Engineer: The target is an antibiotic biosynthesis monooxygenase from Actinomycetota: MLIVAGHLVLDPEDRDAHIVASTAAVRLARQAPGCLDFAVSADPVDLTRVNVFERWARAEDLDAFRATSGDPDDEPVDFSRIRHFEIEQYSIQDRSQRR

The starting design is a 94-residue minibinder: SITIEEIEELLEYLLKYVKDESVKKQFRMRVLNSASKKEALSILKLLEEVIKKFNEGASDKELMDIVLKEASKFSAALGMSIAQVFSEFIKSNR

Computed backbone of the complex, before any changes:
């Protein structure tokens, strides 16, 4: 199991528009084979911060999703508003396999 | 016009500058699954520019600014994936 988690930082006036613009990508990701969770959420305390959480059954499922071209009718997201981001991948072993 | 074979040759040439095998696999899968030769070429031109700037000593911020601007020209899902894969390239190649 793979977790992808962290945050983006934008100017406070750009943060909520980024979340709305991400809707198409979130819907597509949640329909992808092996996607268990996919969230792009406003931080309740910091107005500049967007929290990202993804959970994938296998790393191969994430690789396949990243290879998709998406829907050409979806509006592009202006990623240039992101000031920086810190998102990492974590490989997680199932509890039943800890023996 | 450029052929599929020429795109594949450019890909393999550029991948010589990529250290991480998982990142190489991501770029190969991206090119293989591109909707068009134009899309594949656009992504390879971005990789070529980022490799050049990386080798010239550009900071991670400078490199990611280039990537994020270019990612904005694609669909939302592809743009998000481009940003993530290039971030992994930059981190793994340091």

What does the site look like?

Analyst: The structures and outcomes here are all computed, with no experiment behind them. The target offers a hydrophobic patch around Phe38, Phe79, Ile82 and Phe85, met by binder helices 4 and 5. Binder helix 2 lies along a target helix bearing Asp63, Arg66 and Ala67, which leads into a loop containing Ser69.

Engineer: Take L68F first. That leucine in binder helix 4 packs against target Phe79 and Ile82.

Analyst: Predicted affinity rises. The phenylalanine keeps both contacts and also reaches target Phe85, so the larger ring probably covers the aromatic patch better. This mutant becomes the incumbent, the best design so far and the basis for further changes.

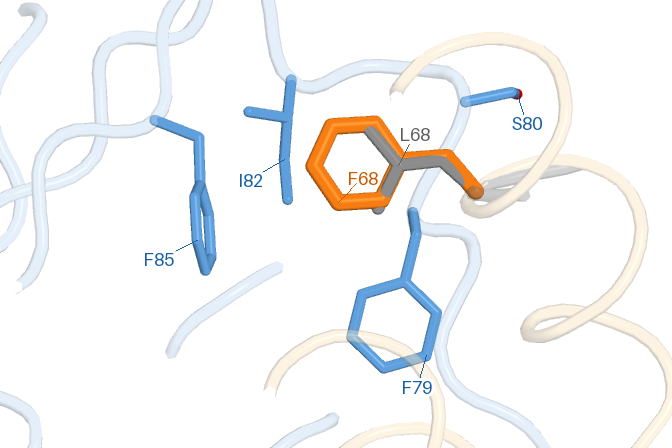
L68F beside target Phe79, Ile82 and Phe85, with the old side chain gray, the new one orange and the target's residues blue. Only one of the repeated predictions is pictured each time, with dashes for its possible hydrogen bonds; the text counts only contacts that most of the models share.

Engineer: What about A71Q, F74Y, M80F and V85F together? Binder Ala71 sits against target Phe79, Phe74 grazes target Pro76, Met80 meets target Ala25 and Phe38, and Val85 meets target Arg66.

Analyst: Predicted affinity falls sharply, and no reliable binding arrangement emerges. All four side chains grow, so crowding is plausible, but no single change can be blamed.

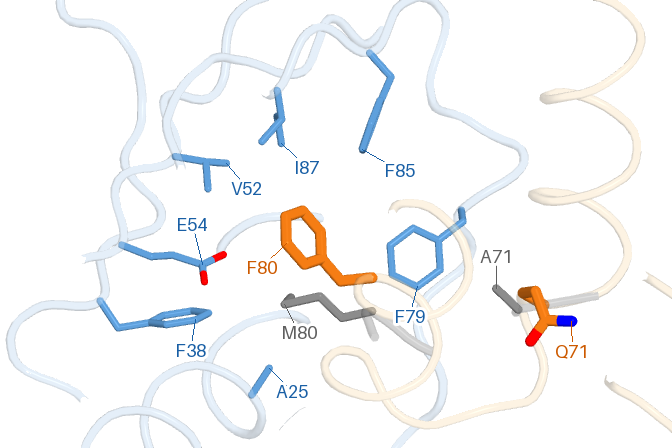
M80F and A71Q near target Ala25, Phe38, Phe79 and Phe85.

Engineer: And A71V with G79K? Binder Ala71 in helix 4 rests on target Phe79, which binder Gly79 in helix 5 only brushes.

Analyst: The pair is predicted to impair binding severely, and the model cannot place the binder with confidence. There may be too little room beside that ring for a branched valine or a long, charged lysine.

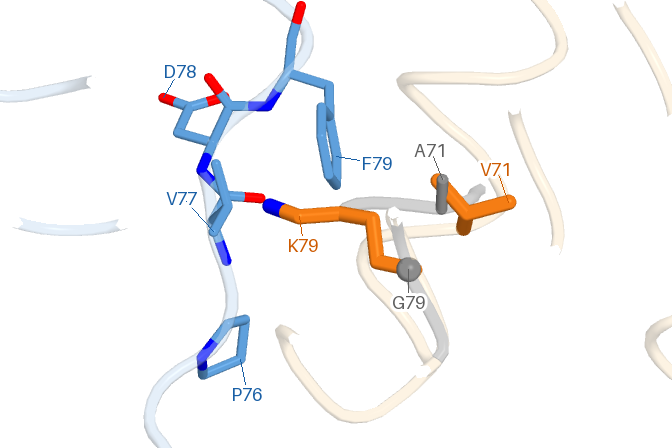
G79K and A71V, laid onto the earlier design's pose, near target Val77, Asp78 and Phe79.

Engineer: How do Q26E and S72G fare? Binder Gln26 hydrogen-bonds to target Arg66, and binder Ser72 to the backbone of target Val77 and Phe79.

Analyst: They are expected to hurt badly, again leaving no trustworthy pose. Glycine removes the bonding hydroxyl and can loosen helix 4, while glutamate brings negative charge near target Asp63. Either could be responsible.

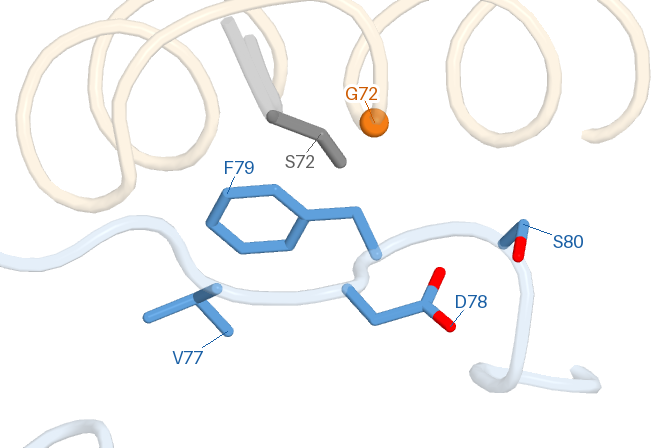
S72G beside target Val77, Asp78 and Phe79.

Engineer: Consider A77V alone. This alanine in binder helix 5 touches target Ala25.

Analyst: Predicted affinity is lower, so the incumbent stays. Valine keeps that contact and adds target Leu28 and Gly70, so the contacts don't explain the decline.

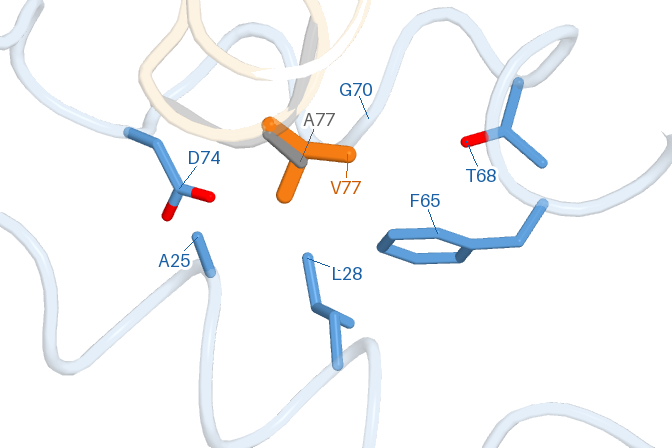
A77V among target Ala25, Leu28, Phe65 and Gly70.

Engineer: Suppose A77V comes with A83V. Binder Ala77 touches target Ala25, while Ala83, in the same helix, has no lasting contact.

Analyst: That is predicted to improve binding, and both changes join the incumbent. Binder Val83 packs against target Phe79 and Phe85, while binder Val77 meets target Ala24, Ala25, Leu28, Ser69 and Gly70. Since A77V alone is unfavorable, the gain probably depends on Val83 filling space beside the two rings.

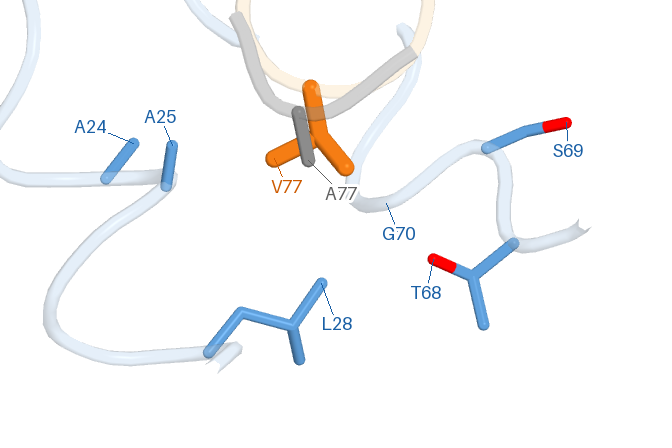
A77V among target Ala24, Ala25, Leu28, Ser69 and Gly70.

Engineer: What does A35S do? The alanine sits in a binder loop and makes no steady contact with the target.

Analyst: It is predicted to be neutral. The serine finds no partner either, and the change isn't kept.

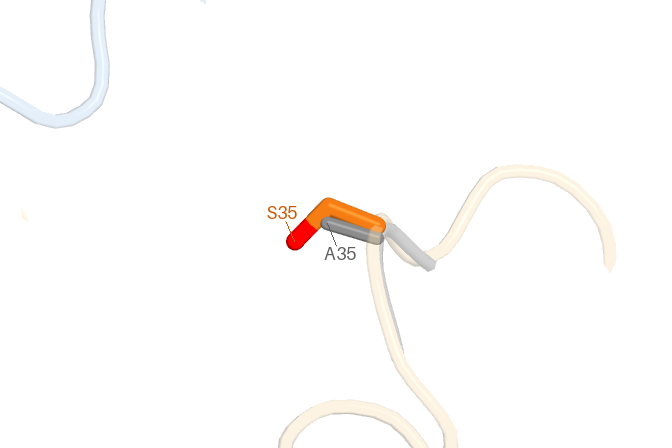
A35S, with no target residue close enough to be drawn.

Engineer: Now K25F, A71V, S75G and K91I. Binder Lys25 forms a salt bridge with target Asp63, and Lys91 with target Glu88. Binder Ala71 touches target Phe79, and Ser75 touches target Pro72.

Analyst: Predicted affinity is far lower. Both salt bridges vanish, and binder Arg30 loses its hydrogen bonds to target Ala67, Thr68 and Ser69. The valine still meets target Phe79, but the glycine only skims the surface. Losing so many polar links is a likely cause, though the changes can't be separated.

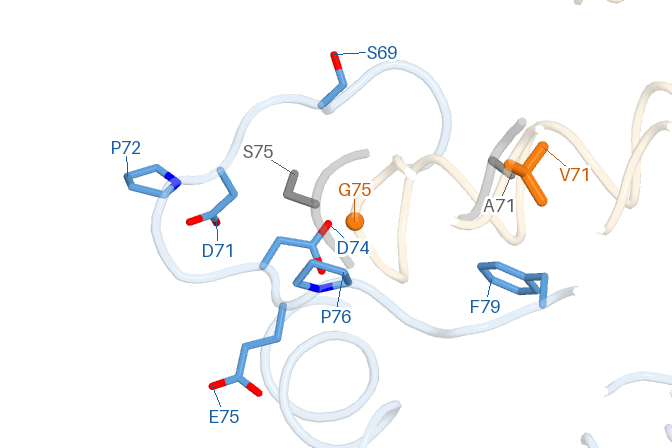
S75G and A71V near target Pro72, Asp74, Pro76 and Phe79.

Engineer: How about E8K, Q26N, R30M and A35S? Binder Glu8 and Ala35 have no stable contacts. In helix 2, Gln26 hydrogen-bonds to target Arg66, and Arg30 to target Ser69 and the backbone of Ala67 and Thr68.

Analyst: The set is predicted to be beneficial, and all four are carried forward. Binder Asn26 bonds to both Asp63 and Arg66 on the target. Met30 makes only glancing contact, but binder Ser35 and Glu39 now hydrogen-bond to target Ser69. Binder Lys8 stays clear of the interface. The rearranged bonds may explain the gain, though no one change earns the credit, and A35S does nothing alone.

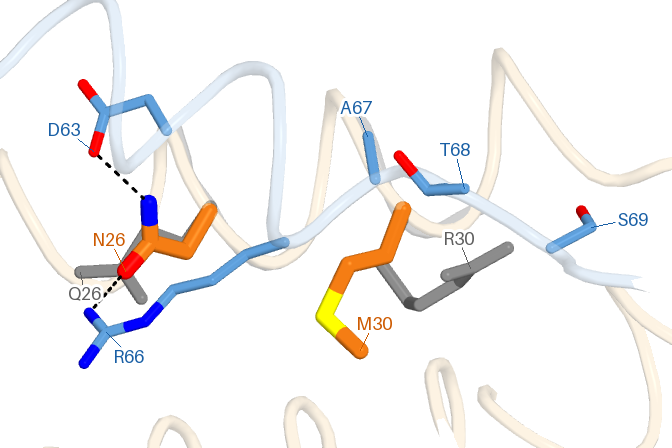
R30M and Q26N beside target Asp63, Arg66, Ala67 and Ser69.

Engineer: And M64L? That methionine in binder helix 4 just grazes target Phe85.

Analyst: Predicted affinity hardly moves, so methionine stays. Leucine makes no steady contact, suggesting that the original contributes little.

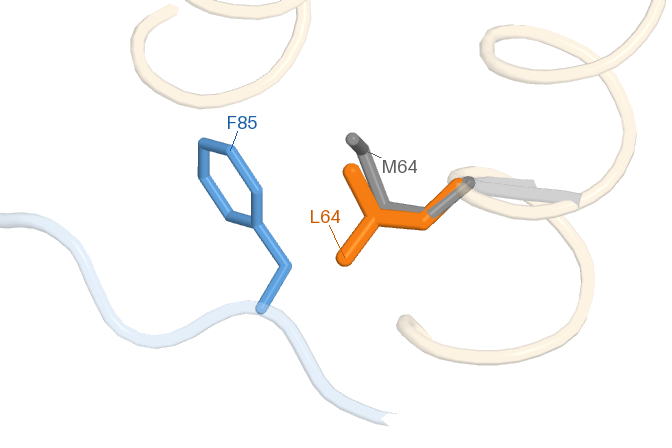
M64L near target Phe85.

Engineer: What about Q84M, in binder helix 5? The glutamine lightly touches target Val4, Glu54, Arg66, Phe85 and Ile87.

Analyst: Predicted affinity is about the same, and the incumbent stands. Methionine packs against target Phe85 and Ile87, but binder Asn26 loses its bond to target Arg66. The two effects may cancel.

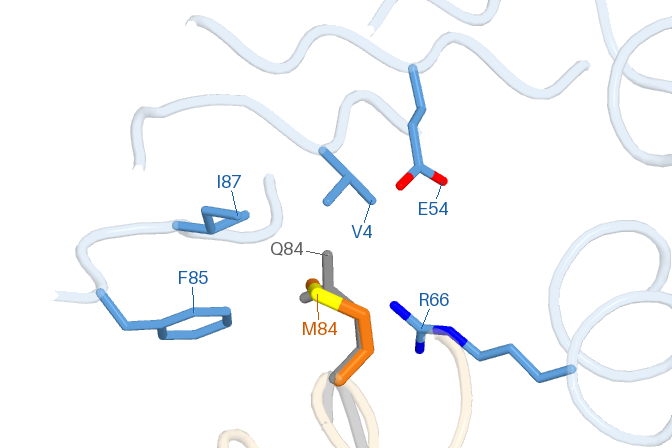
Q84M among target Val4, Glu54, Arg66, Phe85 and Ile87.

Engineer: Take N33Q, M64S, L78N and E88K. Binder Asn33 rests on target Ala67, Met64 brushes target Phe85, and Leu78 lies against target Ser69. Binder Glu88 touches target Gln89, close to the like charge of the target's own Glu88.

Analyst: Together they are expected to hurt. Binder Gln33 keeps its contact, Ser64 has none, and Asn78 adds a bond to the backbone of target Gly70. The lysine, however, sits near target Arg66, apparently trading one repulsion for another. Binder Asn26 and Ser75 also lose bonds to target Arg66 and Ser69, which may contribute.

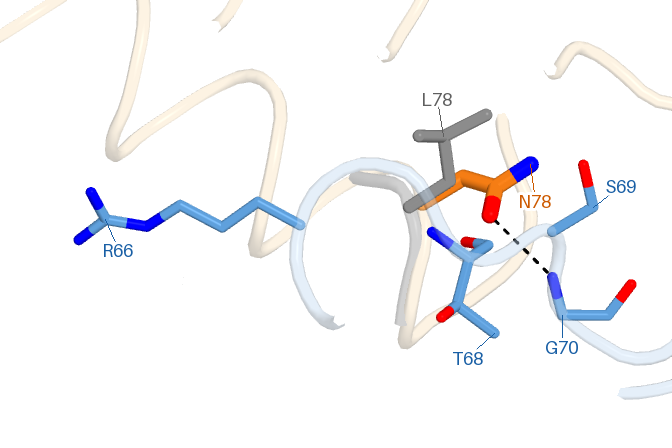
L78N beside target Arg66, Thr68, Ser69 and Gly70.

Engineer: What happens with S75D? This binder loop serine hydrogen-bonds to the backbone of target Ser69.

Analyst: The change is predicted to be neutral and isn't adopted. Aspartate bonds to the backbone of target Gly70 instead, while binder Ser35 and Leu78 lose hold of target Ser69. It looks like an even exchange.

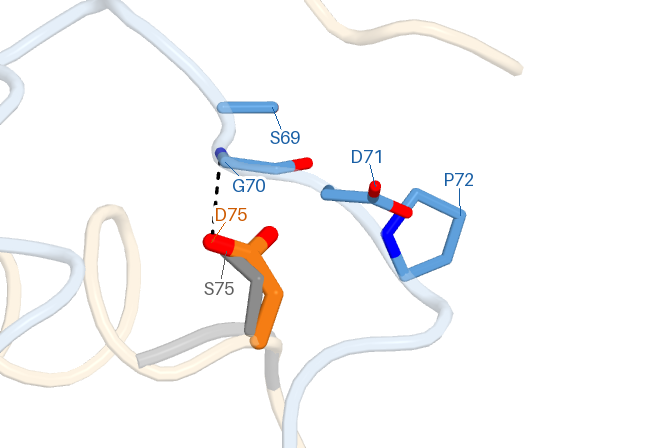
S75D beside target Ser69, Gly70, Asp71 and Pro72.

Engineer: And the reversion V77A? Binder Val77 now packs against target Ala25, Leu28 and Phe65.

Analyst: Predicted affinity is essentially unchanged, so valine remains. Alanine touches only target Ala25, which suggests the extra contacts are worth little and supports Val83 as the useful half of the earlier pair.

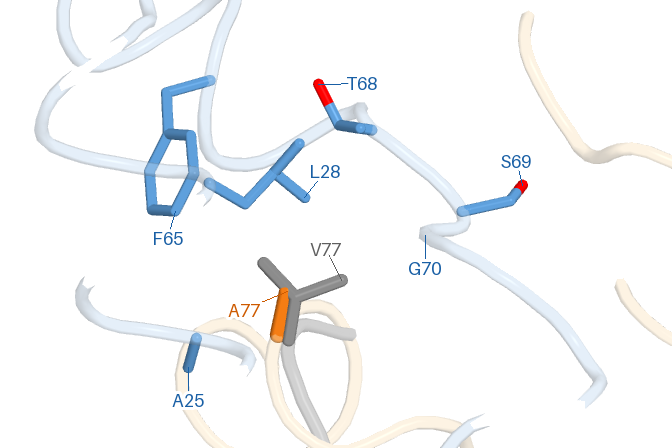
V77A near target Ala25, Leu28 and Phe65.

Engineer: Consider K8L, N26Q, V83I and Q84I. Binder Lys8 is off the interface, and Asn26 bonds to target Asp63 and Arg66. Binder Val83 meets target Phe79 and Phe85, and Gln84 loosely touches several target residues, including Phe85 and Ile87.

Analyst: Predicted affinity falls. Binder Leu8 makes no contact, Ile83 meets the same rings, and Ile84 packs against target Phe85 and Ile87. Binder Gln26 bonds only to the backbone of target Asp63, and binder Met80 trades target Phe38 for Phe79. The weaker polar pairing or the added bulk in helix 5 could be the cost.

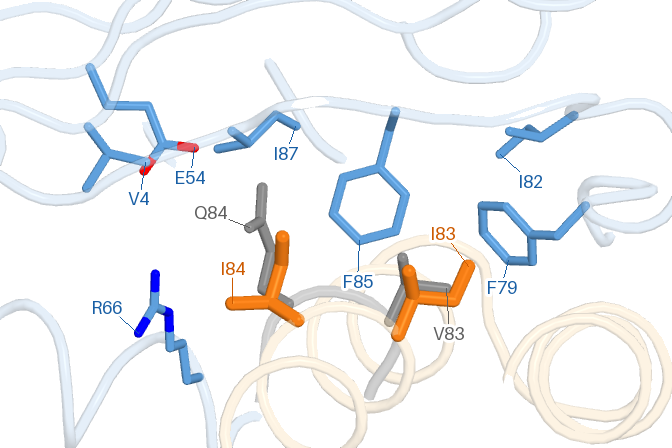
Q84I and V83I near target Phe79, Ile82, Phe85 and Ile87.

Engineer: How about S75Y with A76I? Binder Ser75 bonds to the backbone of target Ser69. Ala76, in helix 5, skims target Ala21, Ala25 and the loop around Pro76.

Analyst: This mutant is predicted to be strongly deleterious. The tyrosine lies against target Gly70 and Pro72, and the isoleucine against target Ser22, Ala25 and Val77. Binder positions 35, 75 and 78 all lose their links to target Ser69, so the bulk may be pushing that loop out of place.

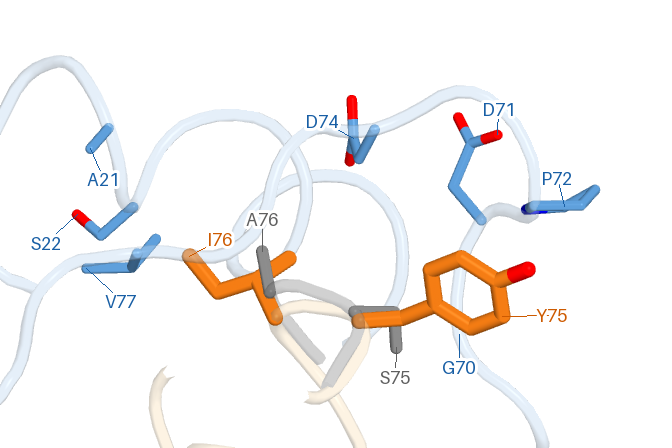
A76I and S75Y near target Ser22, Gly70, Pro72 and Val77.

Engineer: What of S35R, A71G, Q84T and K91E? Binder Ser35 bonds through its backbone to target Ser69, Ala71 rests on target Phe79, and Gln84 makes only light contacts. Binder Lys91 pairs with target Glu88 and bonds to the backbone of target Ile87.

Analyst: They are predicted to impair binding, so none is kept. Binder Arg35 lies against target Ser69 and Pro72 without the bond, Gly71 scarcely reaches target Phe79, and Thr84 only brushes target Arg66. Binder Glu91 faces the like charge of target Glu88. That repulsion and the thinner packing probably outweigh a new salt bridge from binder Glu88 to target Arg66.

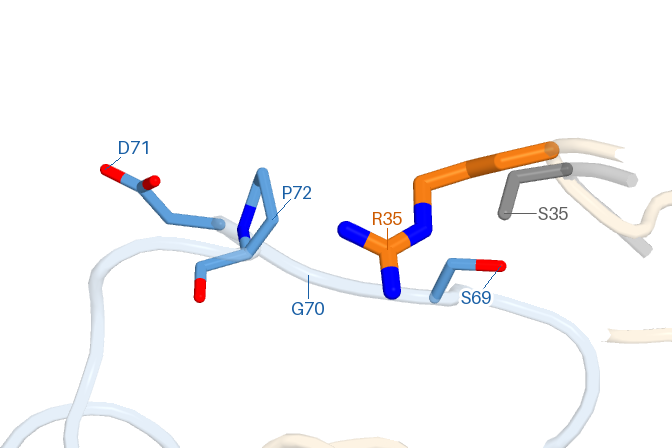
S35R beside target Ser69, Gly70, Asp71 and Pro72.

Engineer: Which design comes out best overall?

Analyst: The incumbent, carrying E8K, Q26N, R30M, A35S, L68F, A77V and A83V. Its predicted affinity is far higher than the starting design's, and its interface is modelled with confidence.

Its sequence is: SITIEEIKELLEYLLKYVKDESVKKNFRMMVLNSSSKKEALSILKLLEEVIKKFNEGASDKELMDIVFKEASKFSAVLGMSIVQVFSEFIKSNR

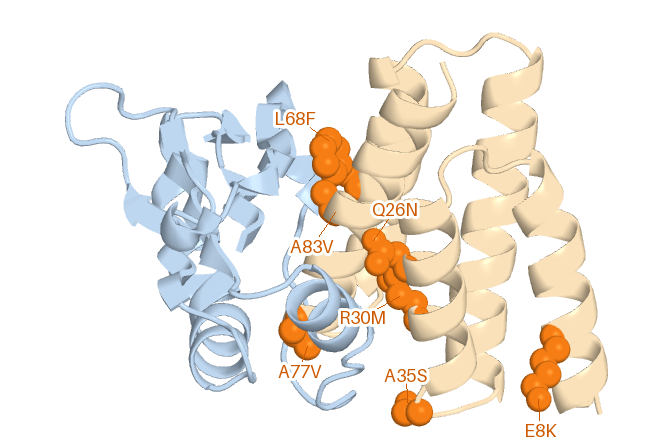
The final complex, with the target pale blue, the binder pale orange and the side chains that differ from the start as orange spheres.

Engineer: So what does this target want from a binder?

Analyst: The predictions favor fitted hydrophobic packing on target Phe79 and Phe85, from an aromatic ring at binder position 68 and a valine at 83. Around that, they favor binder Lys25 and Lys91 opposite target Asp63 and Glu88, and a short amide at 26 bridging target Asp63 and Arg66. The best design also holds the target's loops through binder Ser35, Glu39, Ser72 and Ser75. Binder positions 64, 77 and 84 tolerate some substitutions, with little predicted effect.

The cautions come from combined changes, so they are less certain. The predictions favor keeping binder Ala71, and avoiding bulk at 75, 76 and 79, glycine at 72, and the loss of either lysine's salt bridge. Extra contacts alone don't reliably raise predicted affinity, especially when existing hydrogen bonds give way.